The target was ribonuclease P protein component 4, an archaeal subunit of the enzyme that trims precursor tRNA. The site was a mostly helical surface where isoleucines, leucines and a tyrosine lay among many arginines and lysines.

Target sequence: MVFKKRSRGKKKTWQVEIAKERMHILFDQADRRFKTDPDLSDRYMEIAKKISTKLNVPIPRELKRRFCRNCGAYLVYGANARQRVNSEKKYVIMTCLRCSQKKRIPYVAEKKRARKEKED

The starting design was an 87-residue minibinder: QSIEEIIDIFQEEVEEAAKRVGGNNELAQILLEEFTEIVEWLKENFTDESEEDLIEQFAALTKLLGIENSPSGRRILRRFLKKILKS

Here is the predicted structure of the unmutated complex.
């Protein structure tokens, strides 16, 4: 029996965009199910990660802040994630309360991007 | 008519749509395997109180599979809406 190999051949741009669209839908569904069906919410996050790893399509940057890289949980600020501002060092620390993993988000980078979008 | 019967109908229609997509679409294969498991979870955890949530879930699932605008996807949603509104 021949072992299957994962394809890493050339992917068309539309295939990558479809995969990213599906990840957005899955994250939205994980958000909607977070309170009512937390196991289903976790399942949607597992599917999004599986799409990313098996298709070698990176999770869109705007979604990376909405899940924990360590345990895979969908992050809901005020429920299973804490957000603290360190104004002296100009970053925001997100802490996943399920696994205690911390992620630092530069405070200045977020302001710069928001200002740029307004000027456009 | 029970919600479990409606879910079984959706599962059958999704499986038939999967056969038409073909076996070489890696994204479709991932989604169909996971969709089957999600439908099984919904069958085990669904209550009559959550019918509107169920409609939203199946609409999202048809969109994830890319069958929302297909004849099968529209038929599934139409059947589901008819049964829910009659309950």
């Amino acid at each position: 029996m021949v072992f299957k190999k994962r394809s890493r051949g050339k992917k068309k741009t539309w295939q990558v965009e479809i995969a990213k669209e599906r990840m957005h839908i899955l994250f939205d569904q994980a958000d909607r199910r977070f309170k009512t069906d937390p196991d289903l919410s976790d399942r949607y996050m597992e599917i999004a990660k599986k799409i990313s790893t098996k298709l070698n399509v990176p999770i869109p940057r705007e979604l990376k802040r909405r899940f924990c890289r360590n345990c895979g949980a969908y992050l809901v600020y005020g429920a299973n994630a804490r957000q603290r501002v360190n104004s002296e060092k100009k970053y925001v620390i997100m802490t996943c309360l399920r696994c205690s993993q911390k992620k630092r988000i530069p405070y200045v980078a977020e302001k710069k991007r928001a200002r740029k979008e307004k000027e456009d | 008519q029970s919600i479990e019967e409606i879910i079984d109908i959706f599962q059958e229609e999704v499986e038939e749509a999967a056969k038409r997509v073909g076996g070489n679409n890696e994204l479709a294969q991932i989604l169909l395997e996971e969709f089957t498991e999600i439908v099984e979870w919904l069958k085990e955890n669904f209550t009559d109180e959550s019918e509107e949530d169920l409609i939203e879930q199946f609409a999202a699932l048809t969109k994830l599979l890319g069958i929302e605008n297909s004849p099968s996807g529209r038929r599934i949603l139409r059947r589901f809406l008819k049964k829910i509104l009659k309950s």

All structures and binding changes here were computed by a model, and none was observed experimentally.

On the binder's second helix, Leu27, Ile30 and Ile38 covered a hydrophobic stretch that included target Tyr44, Ile47, Ile51 and Leu55. On its third helix, Asp53 and Glu56 paired with target Arg33 and Arg32, while Leu64 rested against target Arg22, Ile25 and Leu26. Each candidate was made by editing the baseline, meaning the best binder up to that point.

With Leu61Phe, predicted binding went up. On the third helix, the leucine had only grazed target Tyr44, whereas the phenylalanine packed against it, probably because the larger ring filled the gap. Binder Leu31 lost its contact with target Arg22, but the candidate became the baseline.

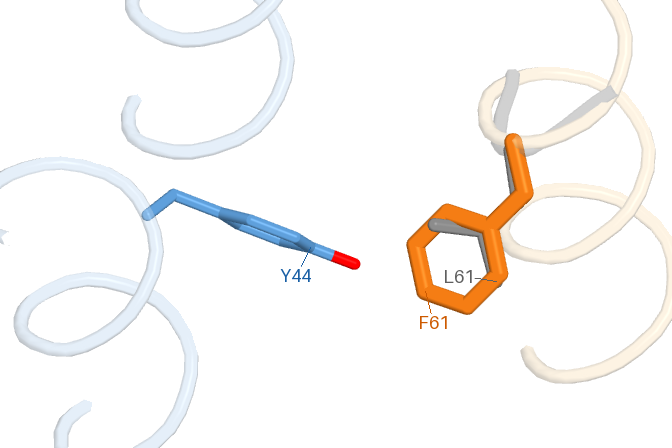
Leu61Phe beside target Tyr44, with the old side chain gray, the new one orange and the target residue blue. Each close-up shows one of several predicted models, with close polar atoms joined by dashes; the text follows the consensus of the predictions, so the two can differ.

After Glu56Ile, the modelled interface was far less stable. In the baseline, this third-helix glutamate formed salt bridges with target Arg32 and Arg33, which isoleucine could not do. No reliable pose emerged, so the lost charge pairing was only a likely cause. The edit was dropped.

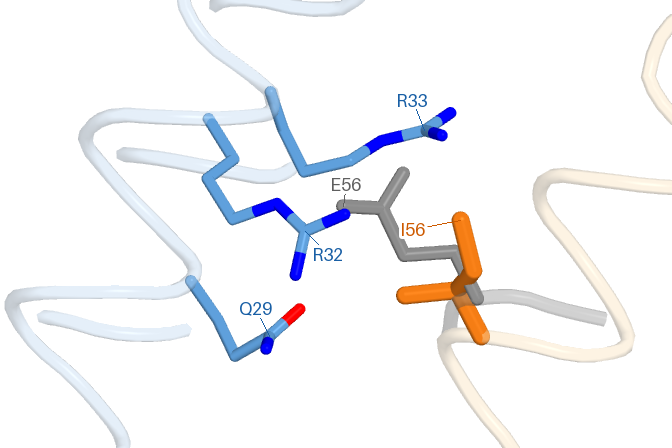
Glu56Ile near target Gln29, Arg32 and Arg33.

Where Glu56Leu was made, predicted affinity slipped. The leucine lay against target Arg32, and binder Gln57 gained a hydrogen bond to target Arg33, but both salt bridges from position 56 were gone. Hydrophobic contact seemed a poor substitute for an acid here, and Glu56 stayed.

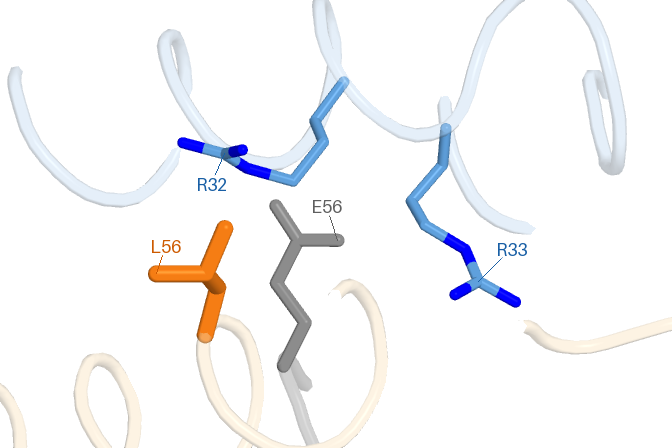
Glu56Leu beside target Arg32 and Arg33.

When the binder took on Glu34Val, its expected engagement with the target was severely impaired. This second-helix glutamate had leaned on target Ile47 and Lys50 and formed a salt bridge with the lysine. The variant could not be placed confidently, perhaps because valine lacked both reach and charge, and it was discarded.

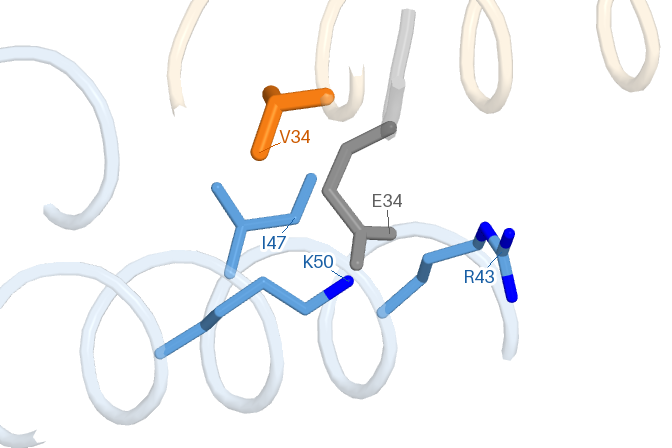
Glu34Val with target Arg43, Ile47 and Lys50.

Phe35Tyr appeared, in the prediction, to impair binding greatly. The phenylalanine, also on the second helix, had only brushed target Ile47, and the variant had no dependable pose. The contacts did not explain why one hydroxyl cost so much. The baseline stood.

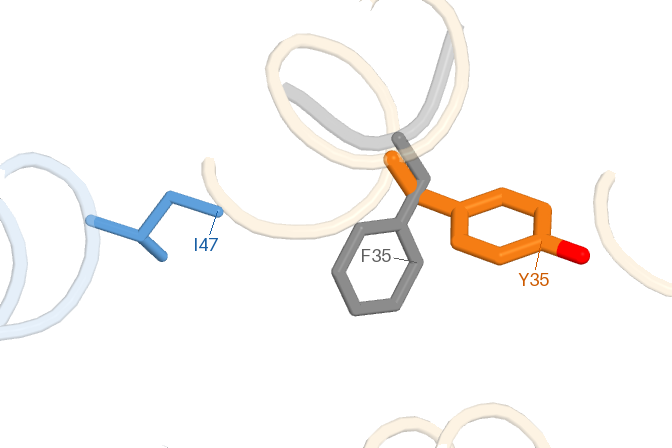
Phe35Tyr near target Ile47.

With Ile30Tyr, computed binding went down sharply. The isoleucine had nestled among target Lys50, Ile51, Lys54 and Leu55. A bulky ring may not have fitted there, though without a trustworthy pose that remained a guess. Ile30 was retained.

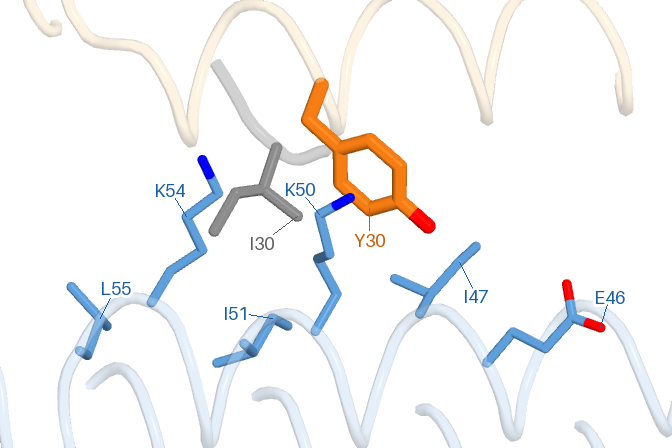
Ile30Tyr among target Ile47, Lys50, Ile51, Lys54 and Leu55.

The predicted interface after Trp41Tyr was plausibly more stable. The second-helix tryptophan had hardly reached target Asp37, while the tyrosine hydrogen-bonded to that loop residue and packed against both it and target Leu40. A smaller ring tipped with a hydroxyl apparently suited this mixed surface. Elsewhere, binder Glu56 gained a hydrogen bond to target Gln29, binder Asp53 no longer sat near the like-charged target Asp37, and binder Lys63 eased off target Ile25. The edit was carried forward.

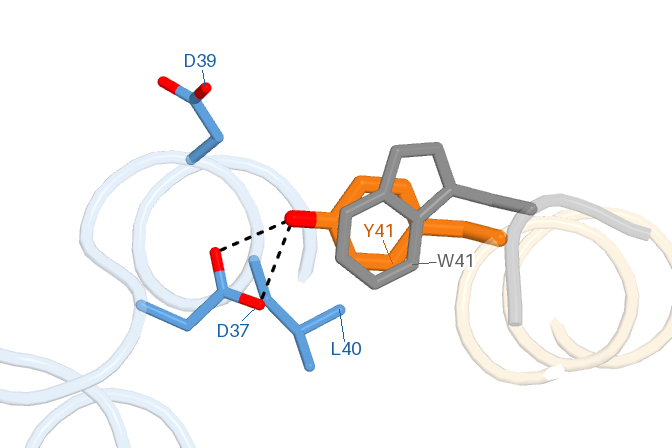
Trp41Tyr with target Asp37, Asp39 and Leu40.

Where Leu54Ile and Lys63Arg were made together on the third helix, predicted affinity climbed. Position 54 had no lasting target contact before or after, and either side chain at 63 merely skimmed target Arg22 and Ile25. The contacts left the gain unexplained, and both edits entered the baseline without either earning separate credit.

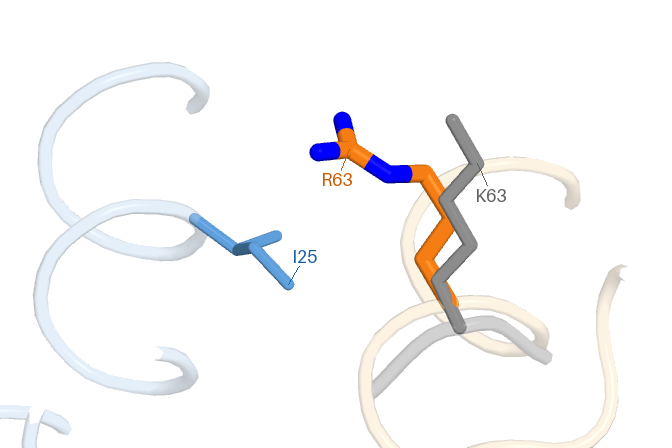
Lys63Arg beside target Ile25.

Once the binder took on Glu37Arg and Tyr41Leu, its modelled engagement was badly impaired. The second-helix glutamate had lightly touched target Arg43, and the arginine now put positive charge near target Arg43 and Lys50. The leucine packed against that same Arg43 but gave up the tyrosine's contacts with target Asp37 and Leu40. Either change could have outweighed a new salt bridge from binder Glu34 to target Arg43, and neither was kept.

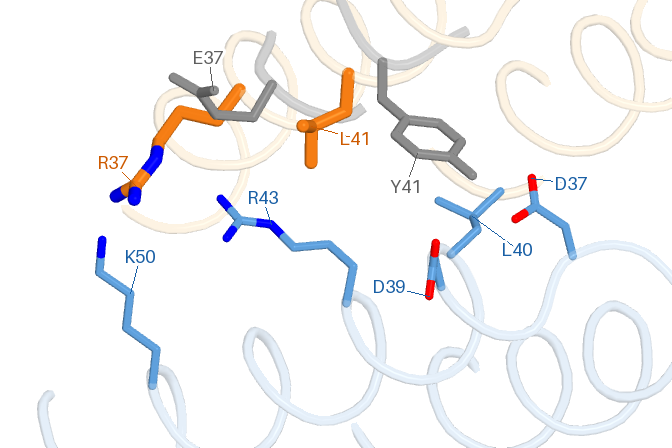
Glu37Arg and Tyr41Leu with target Asp37, Leu40, Arg43 and Lys50.

Leu27Arg, Phe35Val and Gly66Gln together appeared to weaken predicted binding greatly. Binder Leu27 had contacted target Ile18, Ile51 and Leu55. The arginine kept only Leu55 and approached target Arg22, a possible source of repulsion, while binder Glu26 came away from Leu55. Position 35 had no steady target contact either way, and the loop glutamine only grazed target Ile18 and Arg22. The set was rejected.

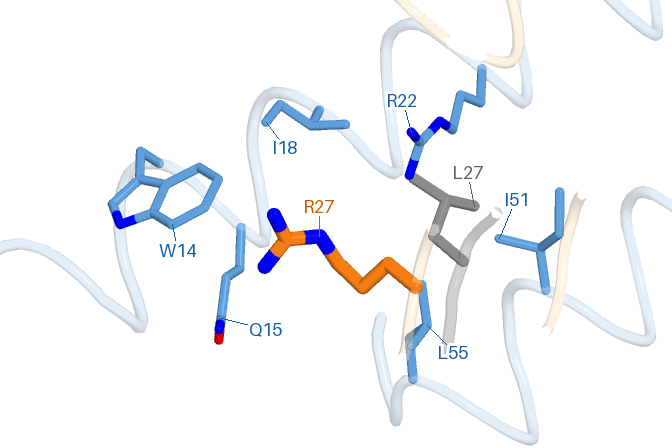
Leu27Arg near target Ile18, Arg22, Ile51 and Leu55.

With Leu27Ser and Ile30Gln, predicted binding stayed about where it was. The serine traded hydrophobic packing for a hydrogen bond to target Arg22, and the glutamine made only glancing contact where isoleucine had packed. Further along, binder Thr47, Asp48 and Glu49 gained contacts with target Asp37, Thr36 and Arg33, respectively, which may have compensated. The baseline was unchanged.

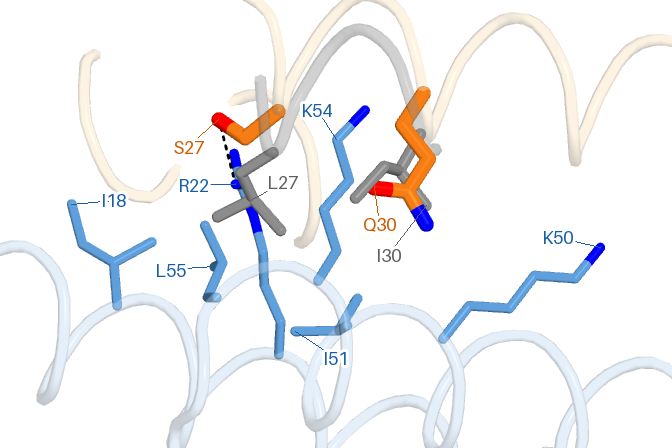
Leu27Ser and Ile30Gln with target Arg22, Lys50, Ile51, Lys54 and Leu55.

After Glu37Met, the computed interface was much less stable. Both side chains only brushed target Arg43, but binder Glu56 lost its salt bridge to target Arg33. Negative charge near this basic surface may have mattered more than the light contact suggested. Glu37 stayed.

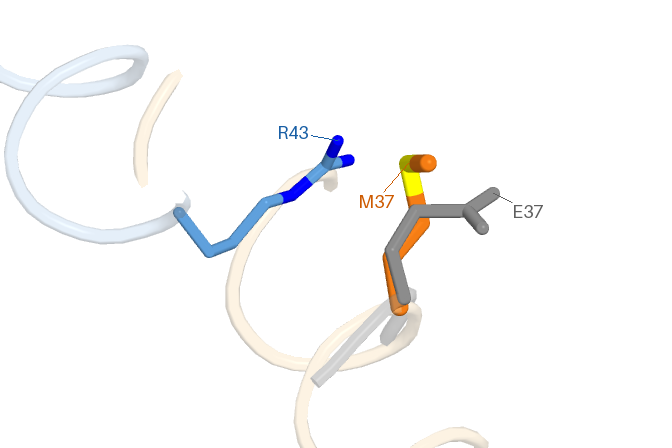
Glu37Met beside target Arg43.

Where Glu37Asp, Glu49Asp and Leu64Ile were combined, expected affinity fell. Binder Asp37 formed a salt bridge with target Arg43, loop position 49 no longer sat near the target's own Asp37, and Ile64 kept the leucine's contacts. All of that looked harmless or helpful, but binder Tyr41 lost its packing against target Leu40. The cause stayed uncertain, and the candidate was set aside.

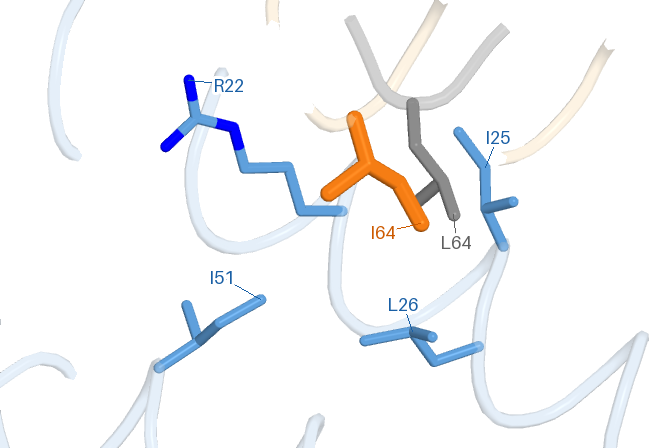
Leu64Ile with target Arg22, Ile25, Leu26 and Ile51.

When the binder took on Phe35Arg, Ile38Asn and Leu64Gln, its predicted engagement was heavily impaired. Phe35 had made no steady target contact, but Ile38 had covered target Leu40 and Tyr44, and Leu64 had covered target Arg22, Ile25 and Leu26. No reliable pose was found. Making all three polar plausibly damaged the interface, the binder's own core or both, and none was adopted.

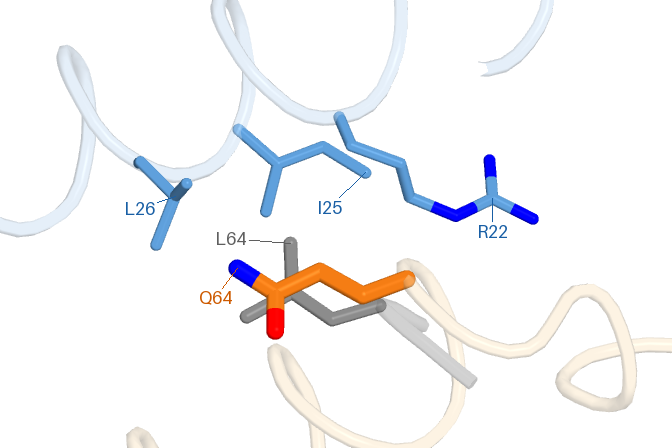
Leu64Gln laid onto the earlier design's pose, with target Arg22, Ile25 and Leu26.

Asn24Tyr appeared to impair binding in the model. The loop asparagine had no persistent partner on the target, whereas the tyrosine reached target Trp14, Gln15 and Leu55, and binder Ile30 picked up target Ile51. These added contacts did not account for the decline. The baseline kept Asn24.

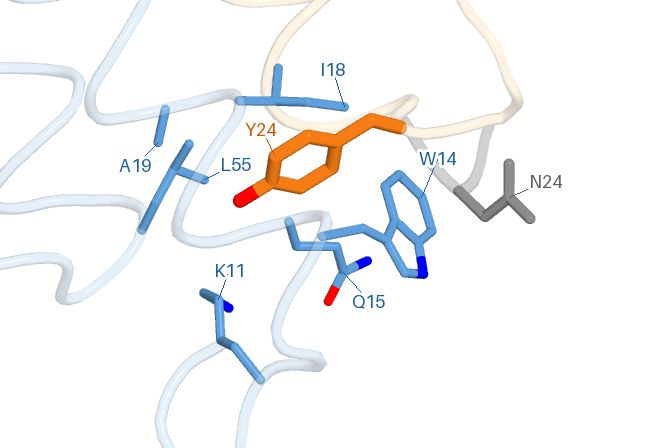
Asn24Tyr near target Trp14, Gln15 and Leu55, with the old binder laid onto the new pose.

With Thr36Ala, Glu49Met and Ala60Thr, predicted binding went up. On the third helix, Thr60 kept alanine's packing against target Gln29 and added a hydrogen bond to it. Met49 removed a negative charge near target Asp37 and lightly touched that residue and target Leu40, while position 36 remained off the interface. Binder Ile30, Glu56 and Gln57 also gained packing against target Ile51, Gln29 and Leu40, respectively. The hydrogen bond and reduced repulsion were both plausible contributors, and all three edits joined the baseline.

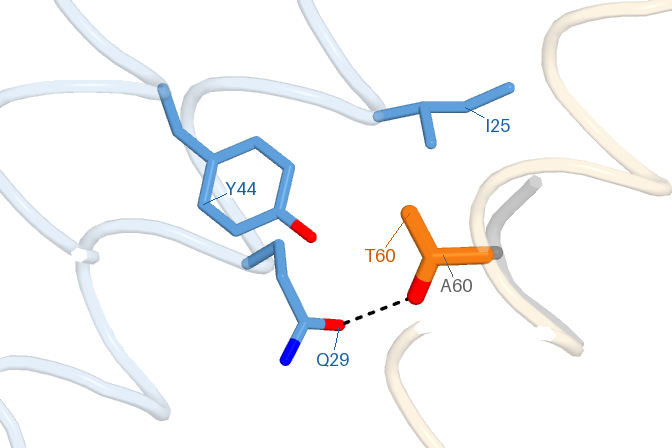
Ala60Thr with target Ile25, Gln29 and Tyr44.

The modelled interface after Leu31Tyr, Glu37Asp and Ile38Glu was far less stable. On the second helix, Leu31 had rested on target Arg22, Glu37 had skimmed target Arg43, and Ile38 had packed against target Arg43 and Tyr44. Extra bulk at 31 or a buried charge at 38 might have been responsible, but there was no dependable pose to check. The edits were dropped.

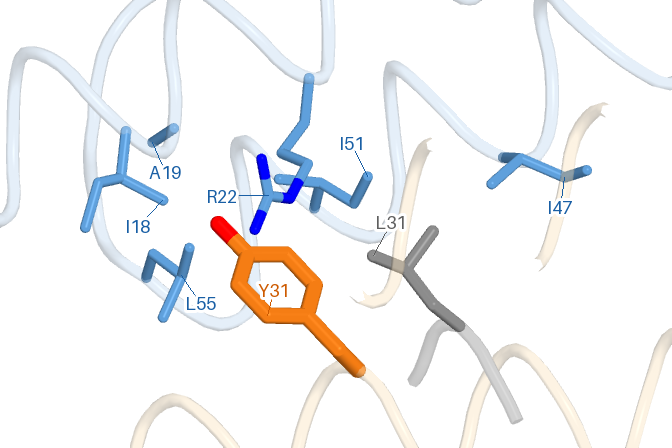
Leu31Tyr among target Ile18, Arg22, Ile47 and Ile51.

Where Leu27Val was made, predicted affinity was roughly preserved. The leucine had contacted target Ile51 and Leu55, and the valine met target Ile18, Ala19 and Leu55. Binder Leu31 took up the contact with Ile51, suggesting that the packing had simply redistributed. The baseline kept its leucine.

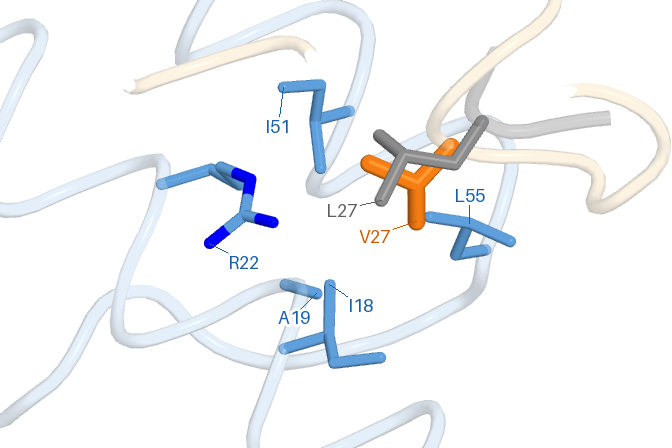
Leu27Val with target Ile18, Ala19, Ile51 and Leu55.

The best design carried Thr36Ala, Trp41Tyr, Glu49Met, Leu54Ile, Ala60Thr, Leu61Phe and Lys63Arg. It had a confidently modelled interface and was predicted to bind far better than the starting design.

Final sequence: QSIEEIIDIFQEEVEEAAKRVGGNNELAQILLEEFAEIVEYLKENFTDMSEEDIIEQFATFTRLLGIENSPSGRRILRRFLKKILKS

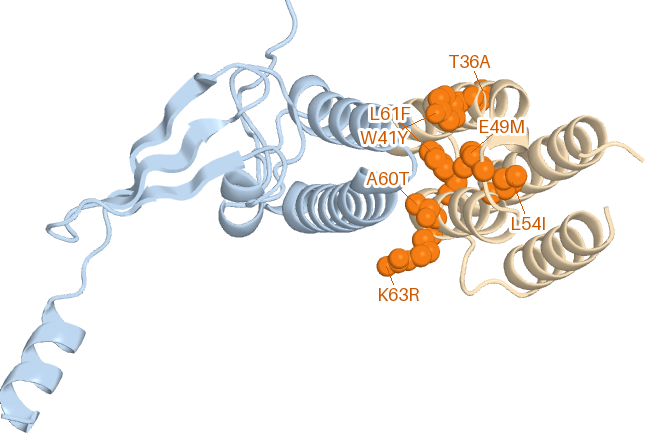
The final complex, with the target pale blue, the binder pale orange and side chains that differ from the start as orange spheres.

Overall, the predictions favored binder acids facing the target's basic residues: Glu56 at Arg32 and Arg33, Glu34 at Lys50, and Glu37 near Arg43. Between them, they favored Phe61 against target Tyr44 and Tyr41 against target Leu40, although Tyr41's hydrogen bond was absent from the final model. Binder Ile30, Leu31, Ile38 and Leu64 supplied further hydrophobic packing, and position 27 tolerated a smaller side chain. Thr60 hydrogen-bonded to target Gln29 but was tested only in combination, while binder Asp53 and Gln57 held target Arg33 and Tyr44 without ever being edited.

The predictions disfavored hydrophobic replacements for those three glutamates, tyrosine at binder positions 24, 30 or 35, and combinations that put arginine at 27 or 37 or a polar side chain at 38. Matching the charge and shape of each patch seemed to count for more than simply adding contacts.